The target is a catechol 2,3-dioxygenase-like lactoylglutathione lyase family enzyme from Sphingomonadaceae.

Target sequence: MALKVTDKSVDIGIVTTNEAAMRGFYEQLLGLPEVGEVPIGDTGRIVKLQCGGSIIKLFVLAEPPQRDSGSAHYLAATGLRYFTIPVGNLRESIDICRAAGVVIVNDVVEPRPGLLAALIADPDGNTVELMETA

Starting nanobody, numbered sequentially rather than by an antibody scheme: QVQLQESGGGSVQAGGSLKLSCAASGRTYIVNLMGWFRQAPGQDREFVATINVFGKTIYADSVKGRFTISRDNAKNTGYLQMNSLKPEDTAVYYCAATTLFVTTKIEDFDYWGQGTQVTVSS

Modelled complex:
């Protein structure tokens, strides 16, 4: 039995207690518009940010969890360690991020002709890849 | 839609220390940059320090090495630790905020506190 997948994309859930910085990063600096908020009882609420065909769901917790994900390098552990946003303005985006004080995990590289990639960290230390194909 | 409230002002002898706080309330998730400005009697309001949600700081030359700005994003509160205070630091200190990520220009700040007096005696 296979899933009957109905969309070309998946959504990403990010749990946080750091709403101000995380919305500053995803919504305001990266320009991903809010398209809704969903209350989740007393646990918190989800802020939905549109990212192309996907939703980045910031799950803002009402109370801090017992532990956080940490800020270790994305290759320091197994698991879900990064996600990729395909963009059309990679170099310019990285310059803007650097000027604002965003952590650049890896600067722009061209691993093969016509493909540019860079890694940035969100305010909670999650790795986000920005990628551009010419 | 954002309110700012300063606290922690007061009087201190030269060489002493004070810590100012600025609590933001309202639509606080739009406060990308918090800053401090100060105004001495008969002077224009001048830039002191800024810190953004990512931790990037900028200081006026006159306070570098003596003042430290910080913020707690979870509490929507900024702080200004003022050490080695001089009589020249006597002023009303204003907390300010903006949706921009980096600026030191007073005209770029949309939200202002009412100010807190800092007095440094010889």
């Amino acid at each position: 039995m296979a899933l009957k997948v109905t969309d070309k994309s998946v959504d990403i859930g990010i749990v946080t207690t750091n709403e101000a910085a995380m919305r500053g990063f995803y919504e305001q600096l990266l320009g991903l518009p809010e398209v809704g908020e969903v209350p989740i009882g007393d646990t918190g609420r989800i802020v939905k940010l549109q990212c192309g065909g996907s939703i980045i769901k910031l799950f803002v917790l009402a109370e801090p969890p017992q532990r956080d994900s940490g800020s270790a390098h994305y290759l320091a552990a197994t698991g879900l360690r990064y996600f990729t946003i395909p963009v059309g303005n990679l170099r310019e985006s990285i310059d803007i991020c650097r000027a604002a004080g965003v952590v650049i995990v890896n600067d722009v590289v061209e691993p093969r002709p016509g493909l540019l990639a860079a890694l940035i960290a969100d305010p909670d230390g999650n790795t986000v890849e920005l990628m551009e194909t010419a | 839609q954002v309110q700012l409230q300063e606290s922690g002002g007061g009087s201190v002898q030269a060489g002493g220390s004070l810590k100012l706080s600025c609590a933001a309330s309202g639509r606080t998730y739009i406060v990308n940059l918090m800053g401090w400005f100060r105004q001495a009697p008969g002077q224009d309001r001048e830039f002191v320090a800024t810190i953004n949600v990512f931790g990037k700081t900028i200081y006026a030359d006159s306070v570098k090495g003596r003042f430290t700005i910080s913020r707690d994003n979870a509490k929507n509160t900024g702080y200004l630790q003022m050490n080695s205070l001089k009589p020249e630091d006597t002023a009303v200190y204003y907390c300010a905020a903006t949706t921009l990520f980096v600026t030191t220009k007073i005209e770029d700040f949309d939200y202002w506190g009412q100010g807190t007096q800092v007095t440094v005696s010889s």

All structures and outcomes here are computed, not measured, and real binding may differ.

## Variant 1

I30R/N32L/V102T leaves predicted affinity about unchanged, so the starting design remains the reference. In the binder's CDR1, N32 only grazes target G24 and Q28, whereas L32 packs against Q28; position 30 loses its faint touch on Q28. In CDR3, T102 gives up valine's packing on target A100, while binder K56 gains a hydrogen bond to the backbone of target A99. Gains and losses may cancel.

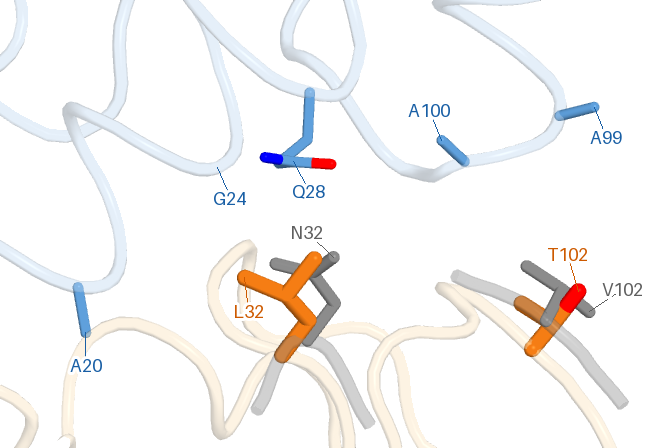
N32L and V102T near target G24, Q28, A99 and A100, with old side chains gray, new ones orange and target residues blue. Throughout, dashed lines are the polar contacts of just the one model drawn; the text follows the consensus of the predictions, so the two can differ.

## Variant 2

Y29T/V53Y/F101L is predicted to weaken binding greatly, leaving no reliable model of the complex. In the reference, binder Y29 rests on target R23, V53 on A21, and F101 on G24, Q28, L29 and A100. Shrinking both aromatics while enlarging the valine could open gaps and cause crowding, though their effects cannot be separated.

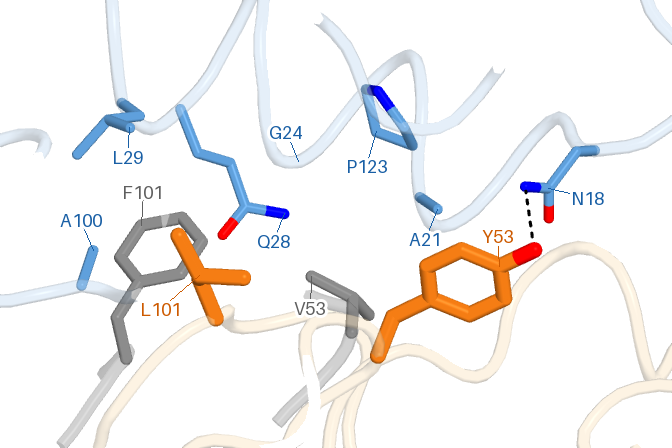
F101L and V53Y with target A21, G24, Q28, L29 and A100.

## Variant 3

With I30V/N32E/V53T, predicted affinity is far lower and the binder's placement becomes uncertain. Binder I30 and N32 only brush the target, but glutamate brings a charge near target G24 and Q28 that may be costly to shield from water. Threonine keeps the shape of binder V53 while offering a hydroxyl to the nonpolar target A21.

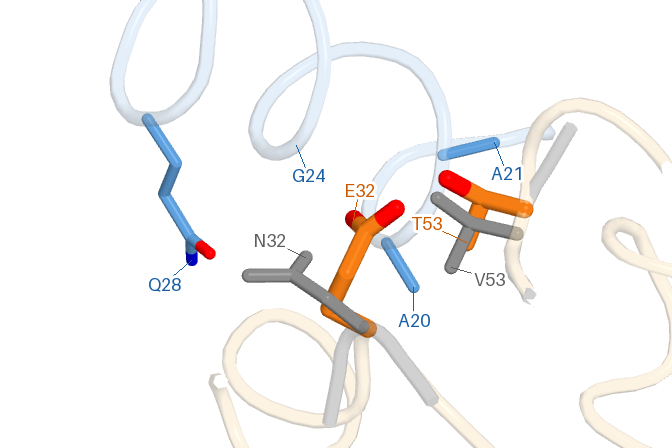
V53T and N32E with target A20, A21, G24 and Q28.

## Variant 4

F54W, in CDR2, is predicted to weaken binding. Binder F54 sits among target G24, F25, L29, A100, V102 and P123, a largely hydrophobic patch spanning helix and loop residues. Tryptophan keeps these partners and adds a hydrogen bond to the A100 backbone, while binder V53 reaches target A20. The contacts do not explain the loss; perhaps the larger ring fits with some strain.

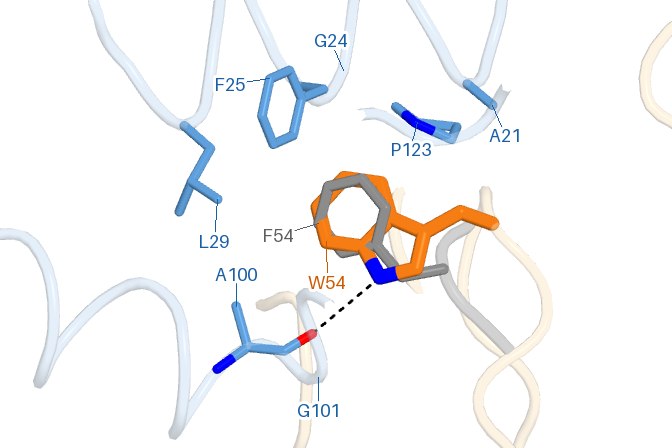
F54W among target G24, F25, L29, A100 and P123.

## Variant 5

Predicted affinity is much lower for Y29Q/V53S/F54Y, which has no dependable binding mode. All three replacements make a packing side chain more polar: binder position 29 against target R23, 53 against A21, and 54 in the hydrophobic patch. Burying polar groups without hydrogen-bond partners is a plausible cause.

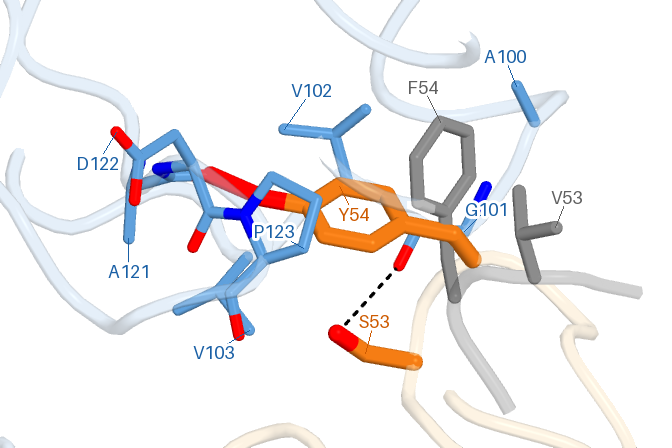
F54Y and V53S with target A100, G101, V102 and P123.

## Variant 6

N52Y alone is predicted to weaken binding sharply, and the model no longer settles on a complex. The compact amide of binder N52, in CDR2, hydrogen-bonds to the backbone of target A100. A backbone partner demands precise reach and direction, which the much longer tyrosine probably cannot match.

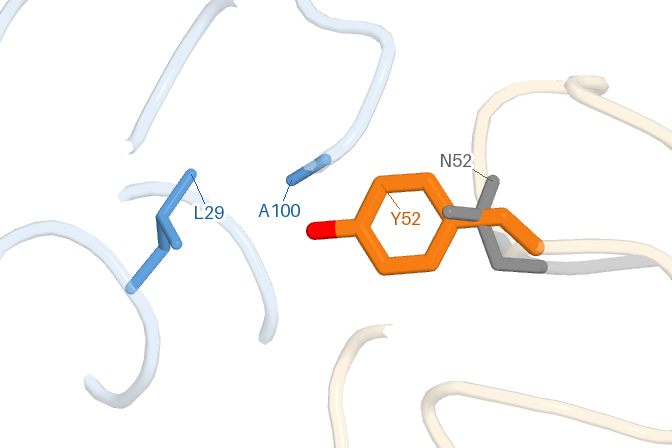
N52Y, overlaid on the earlier design's pose, with target L29 and A100.

## Variant 7

Y29L/N32L/V102T is predicted to strengthen binding and becomes the reference. Binder Y29 packs only on target R23, whereas L29 lies against E19, A20 and R23, and binder V53 now also meets A20. As in variant 1, L32 packs on target Q28, T102 makes only light contact, and K56 bonds to the A99 backbone. The comparison points to leucine at 29, which may nestle closer to the helix than a flat ring, although the two variants also differ at 30.

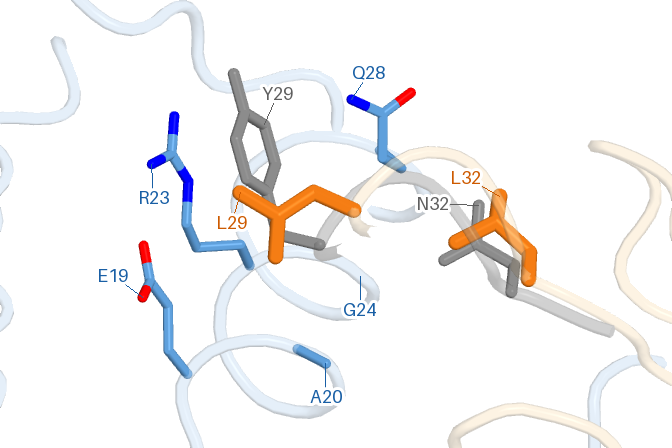
Y29L and N32L with target E19, A20, R23, G24 and Q28.

## Variant 8

L32W/N52D/F54Y makes predicted affinity far lower, with no trustworthy pose. Tryptophan adds bulk where binder L32 meets target Q28, and tyrosine again brings a hydroxyl to the hydrophobic patch. Aspartate matches the size of binder N52 but lacks its hydrogen-bond donor, so it may be unable to engage the backbone of target A100.

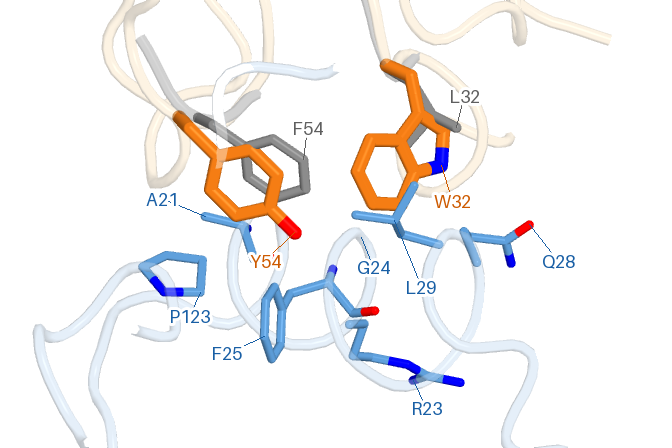
F54Y and L32W, overlaid on the earlier design's pose, with target G24, F25, Q28, L29 and P123.

## Variant 9

For L29Y/F101L/T102V, predicted affinity is lower. Binder L101 keeps only target L29, losing the phenylalanine's packing on G24, Q28 and A100, which suggests that leucine covers too little surface here. Binder Y29 loses target E19, while position 102 remains marginal. Binder L32 gains target G24, but the K56 hydrogen bond goes, as does packing between framework residue N73 and target A20.

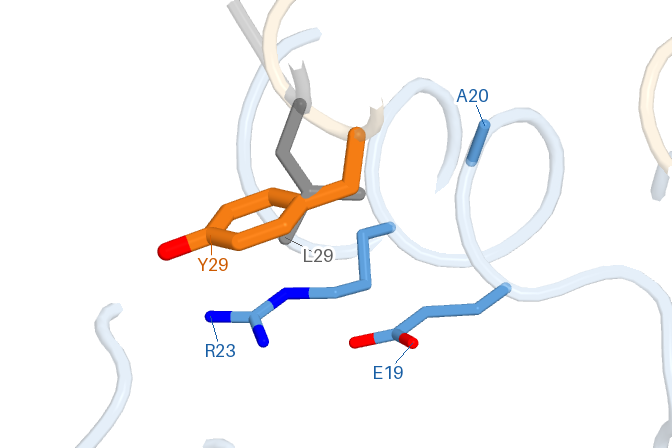
L29Y with target E19, A20 and R23.

## Variant 10

I30R is predicted to strengthen binding and is carried into the reference. Neither side chain at this CDR1 position holds a steady target contact, so contacts cannot account for the gain. This design differs from variant 1 only at binder position 29, which isolates leucine's predicted advantage over tyrosine there.

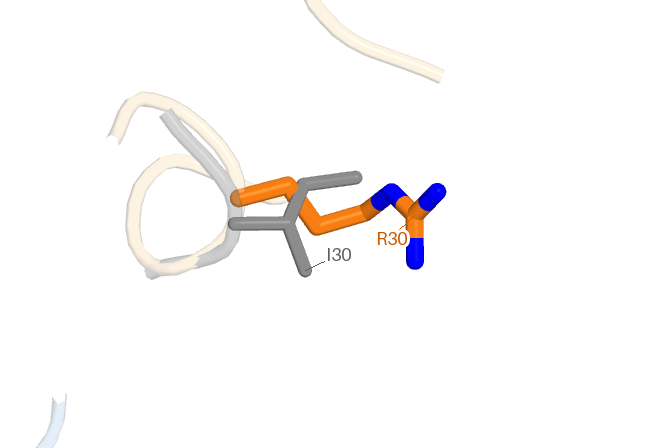
I30R, with no target residue near enough to draw.

## Variant 11

L29V/N52L/F101W is predicted to weaken binding severely, and no convincing complex emerges. Valine shortens the binder side chain resting on target A20 and R23. Leucine at 52 cannot hydrogen-bond to the backbone of target A100, and tryptophan at 101 may crowd the space between target G24, Q28, L29 and A100. Any of these could contribute.

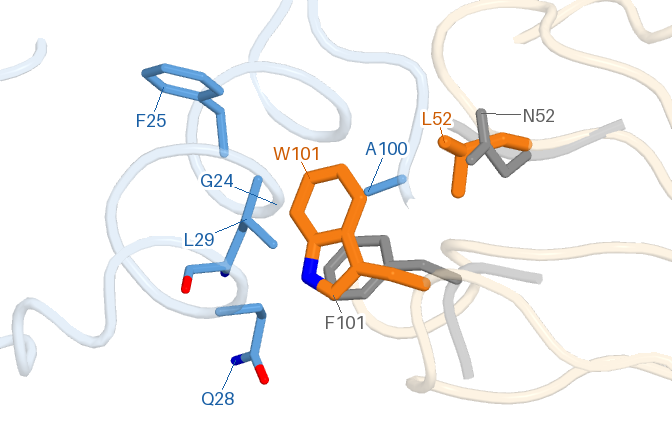
F101W and N52L with target G24, F25, Q28, L29 and A100.

## Variant 12

Predicted affinity is lower with L29Y/T99S/T102I. Binder Y29 keeps target R23 but trades A20 for E19. In CDR3, position 99 has no lasting target contact and I102 just brushes target A99. Further off, binder V53 loses target A20, F54 exchanges G24 for G101, and the K56 hydrogen bond disappears, suggesting a small shift away from the helix bearing A20.

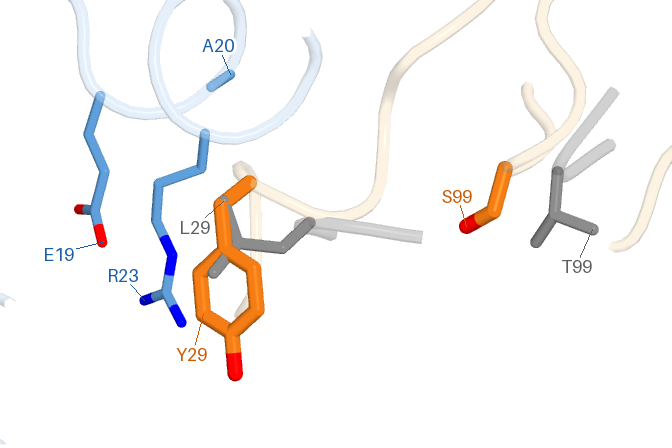
L29Y and T99S with target E19, A20 and R23.

## Variant 13

L29Y/L32N/T102I gives a much lower predicted affinity. Binder N32 replaces leucine's packing on target Q28 with a hydrogen bond, the backbone of binder Y29 also bonds to Q28, and I102 packs on target A100. However, binder positions 29, 53 and 73 all lose target A20. Hydrogen bonds at a surface must compete with water and may not repay that lost packing.

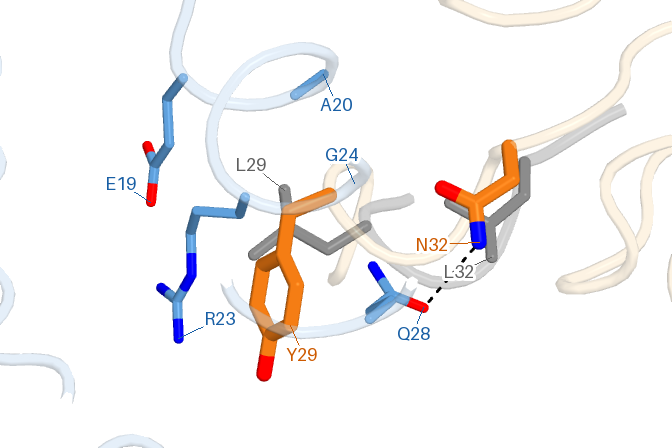
L29Y and L32N with target A20, R23, G24 and Q28.

## Variant 14

K56E/F101H/T102W is predicted to weaken binding substantially, leaving the pose unresolved. Glutamate reverses the charge of binder K56, which bonds to the backbone of target A99 and packs on G101. Histidine offers a smaller, more polar ring to the partners of binder F101, and tryptophan may be too bulky beside target A99 and A100.

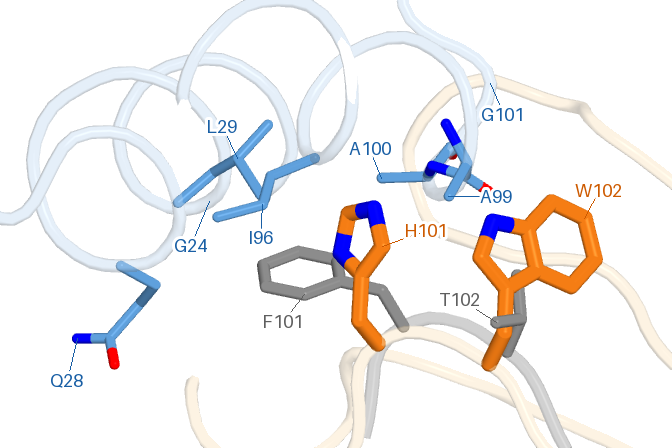
F101H and T102W, overlaid on the earlier design's pose, with target Q28, L29, A99 and A100.

## Variant 15

With I58E/L100K/T103S, predicted affinity is higher, and this becomes the reference. Binder positions 58 in CDR2 and 100 and 103 in CDR3 make no sustained target contact before or after, and K56 even loses its hydrogen bond to target A99. The contacts leave the gain unexplained. Swapping hydrophobic side chains for charged ones may suit positions outside the interface, but no single replacement can be credited.

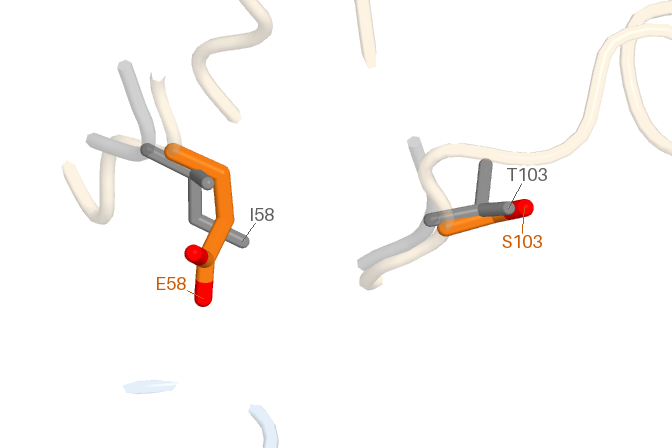
I58E and T103S, with no target residue near enough to draw.

## Variant 16

Predicted affinity is far lower for K56R/F101Y/T102I. Binder R56 hydrogen-bonds to the backbones of target R98 and A99, but loses lysine's packing on A99 and A100. Binder Y101 bonds to the backbones of target G24 and L29, but no longer packs on G24 or Q28, while I102 packs on A100. Again, new hydrogen bonds seem a poor exchange for close packing.

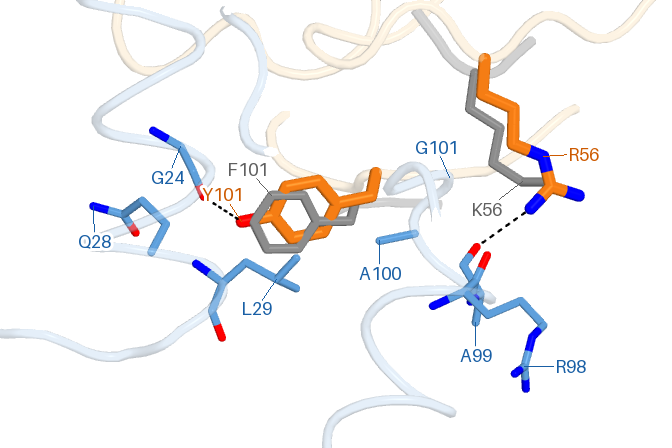
F101Y and K56R with target G24, Q28, L29, R98, A99 and A100.

## Variant 17

L29Y/R30S/L32N is predicted to weaken binding. Binder Y29 retains target R23 but loses A20, as does binder N73, and N32 only skims target G24 and Q28. Position 30 stays out of steady contact. Removing both CDR1 leucines probably loosens the fit along the helix, though losing the arginine may also matter.

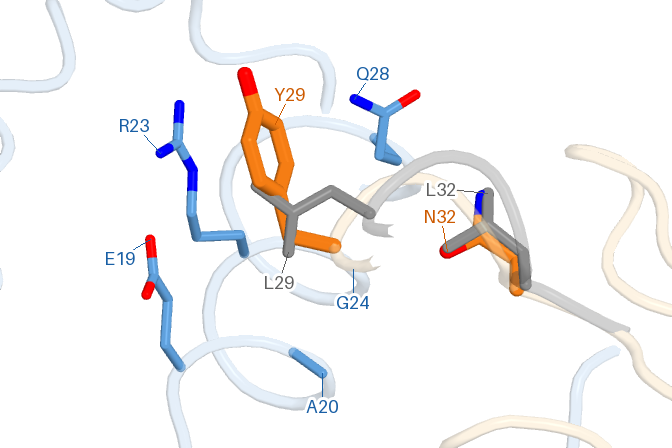
L29Y and L32N with target A20, R23, G24 and Q28.

## The final design

Variant 15 is the best overall, carrying Y29L/I30R/N32L/I58E/L100K/V102T/T103S. Its predicted affinity is far higher than the starting design's, and its interface is modelled with confidence.

Final sequence: QVQLQESGGGSVQAGGSLKLSCAASGRTLRVLLMGWFRQAPGQDREFVATINVFGKTEYADSVKGRFTISRDNAKNTGYLQMNSLKPEDTAVYYCAATTKFTSTKIEDFDYWGQGTQVTVSS

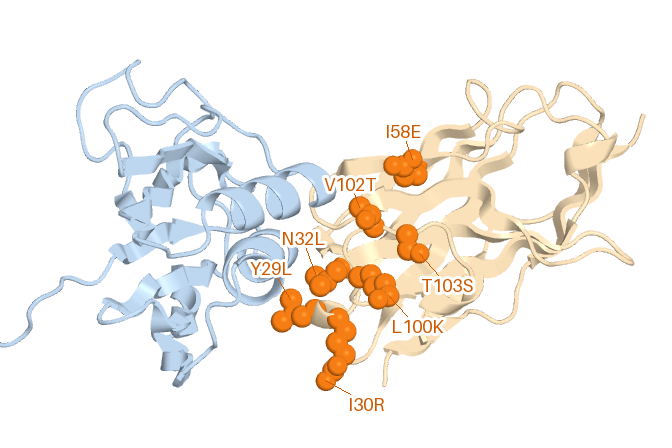
The final complex, with the target pale blue, the binder pale orange and side chains that differ from the start as orange spheres.

## What the target wants

The predictions favor close, mostly nonpolar packing against the target's helical stretches at A20–L29 and A99–A100 and the neighboring loops. Two binder phenylalanines carry the center: F54 against target G24, F25, L29, A100, V102 and P123, and F101 against G24, Q28, L29 and A100. Binder N52 supplies a short hydrogen bond to the A100 backbone, with K56 lying along target A99–G101.

On the other flank, the predictions favor medium-sized aliphatic side chains: binder L29 on target A20 and R23, V53 on A20 and A21, and L32 on Q28. Framework N73 adds packing on A20. Binder T102 is peripheral, and the favored R30, E58, K100 and S103 lie outside steady contact.

The clearest things to avoid are tyrosine at binder positions 29 and 52 and tryptophan at 54. Replacing V53, K56 or F101 also always accompanies lower predicted affinity, though only in combinations. More generally, the predictions disfavor giving up snug packing for extra hydrogen bonds.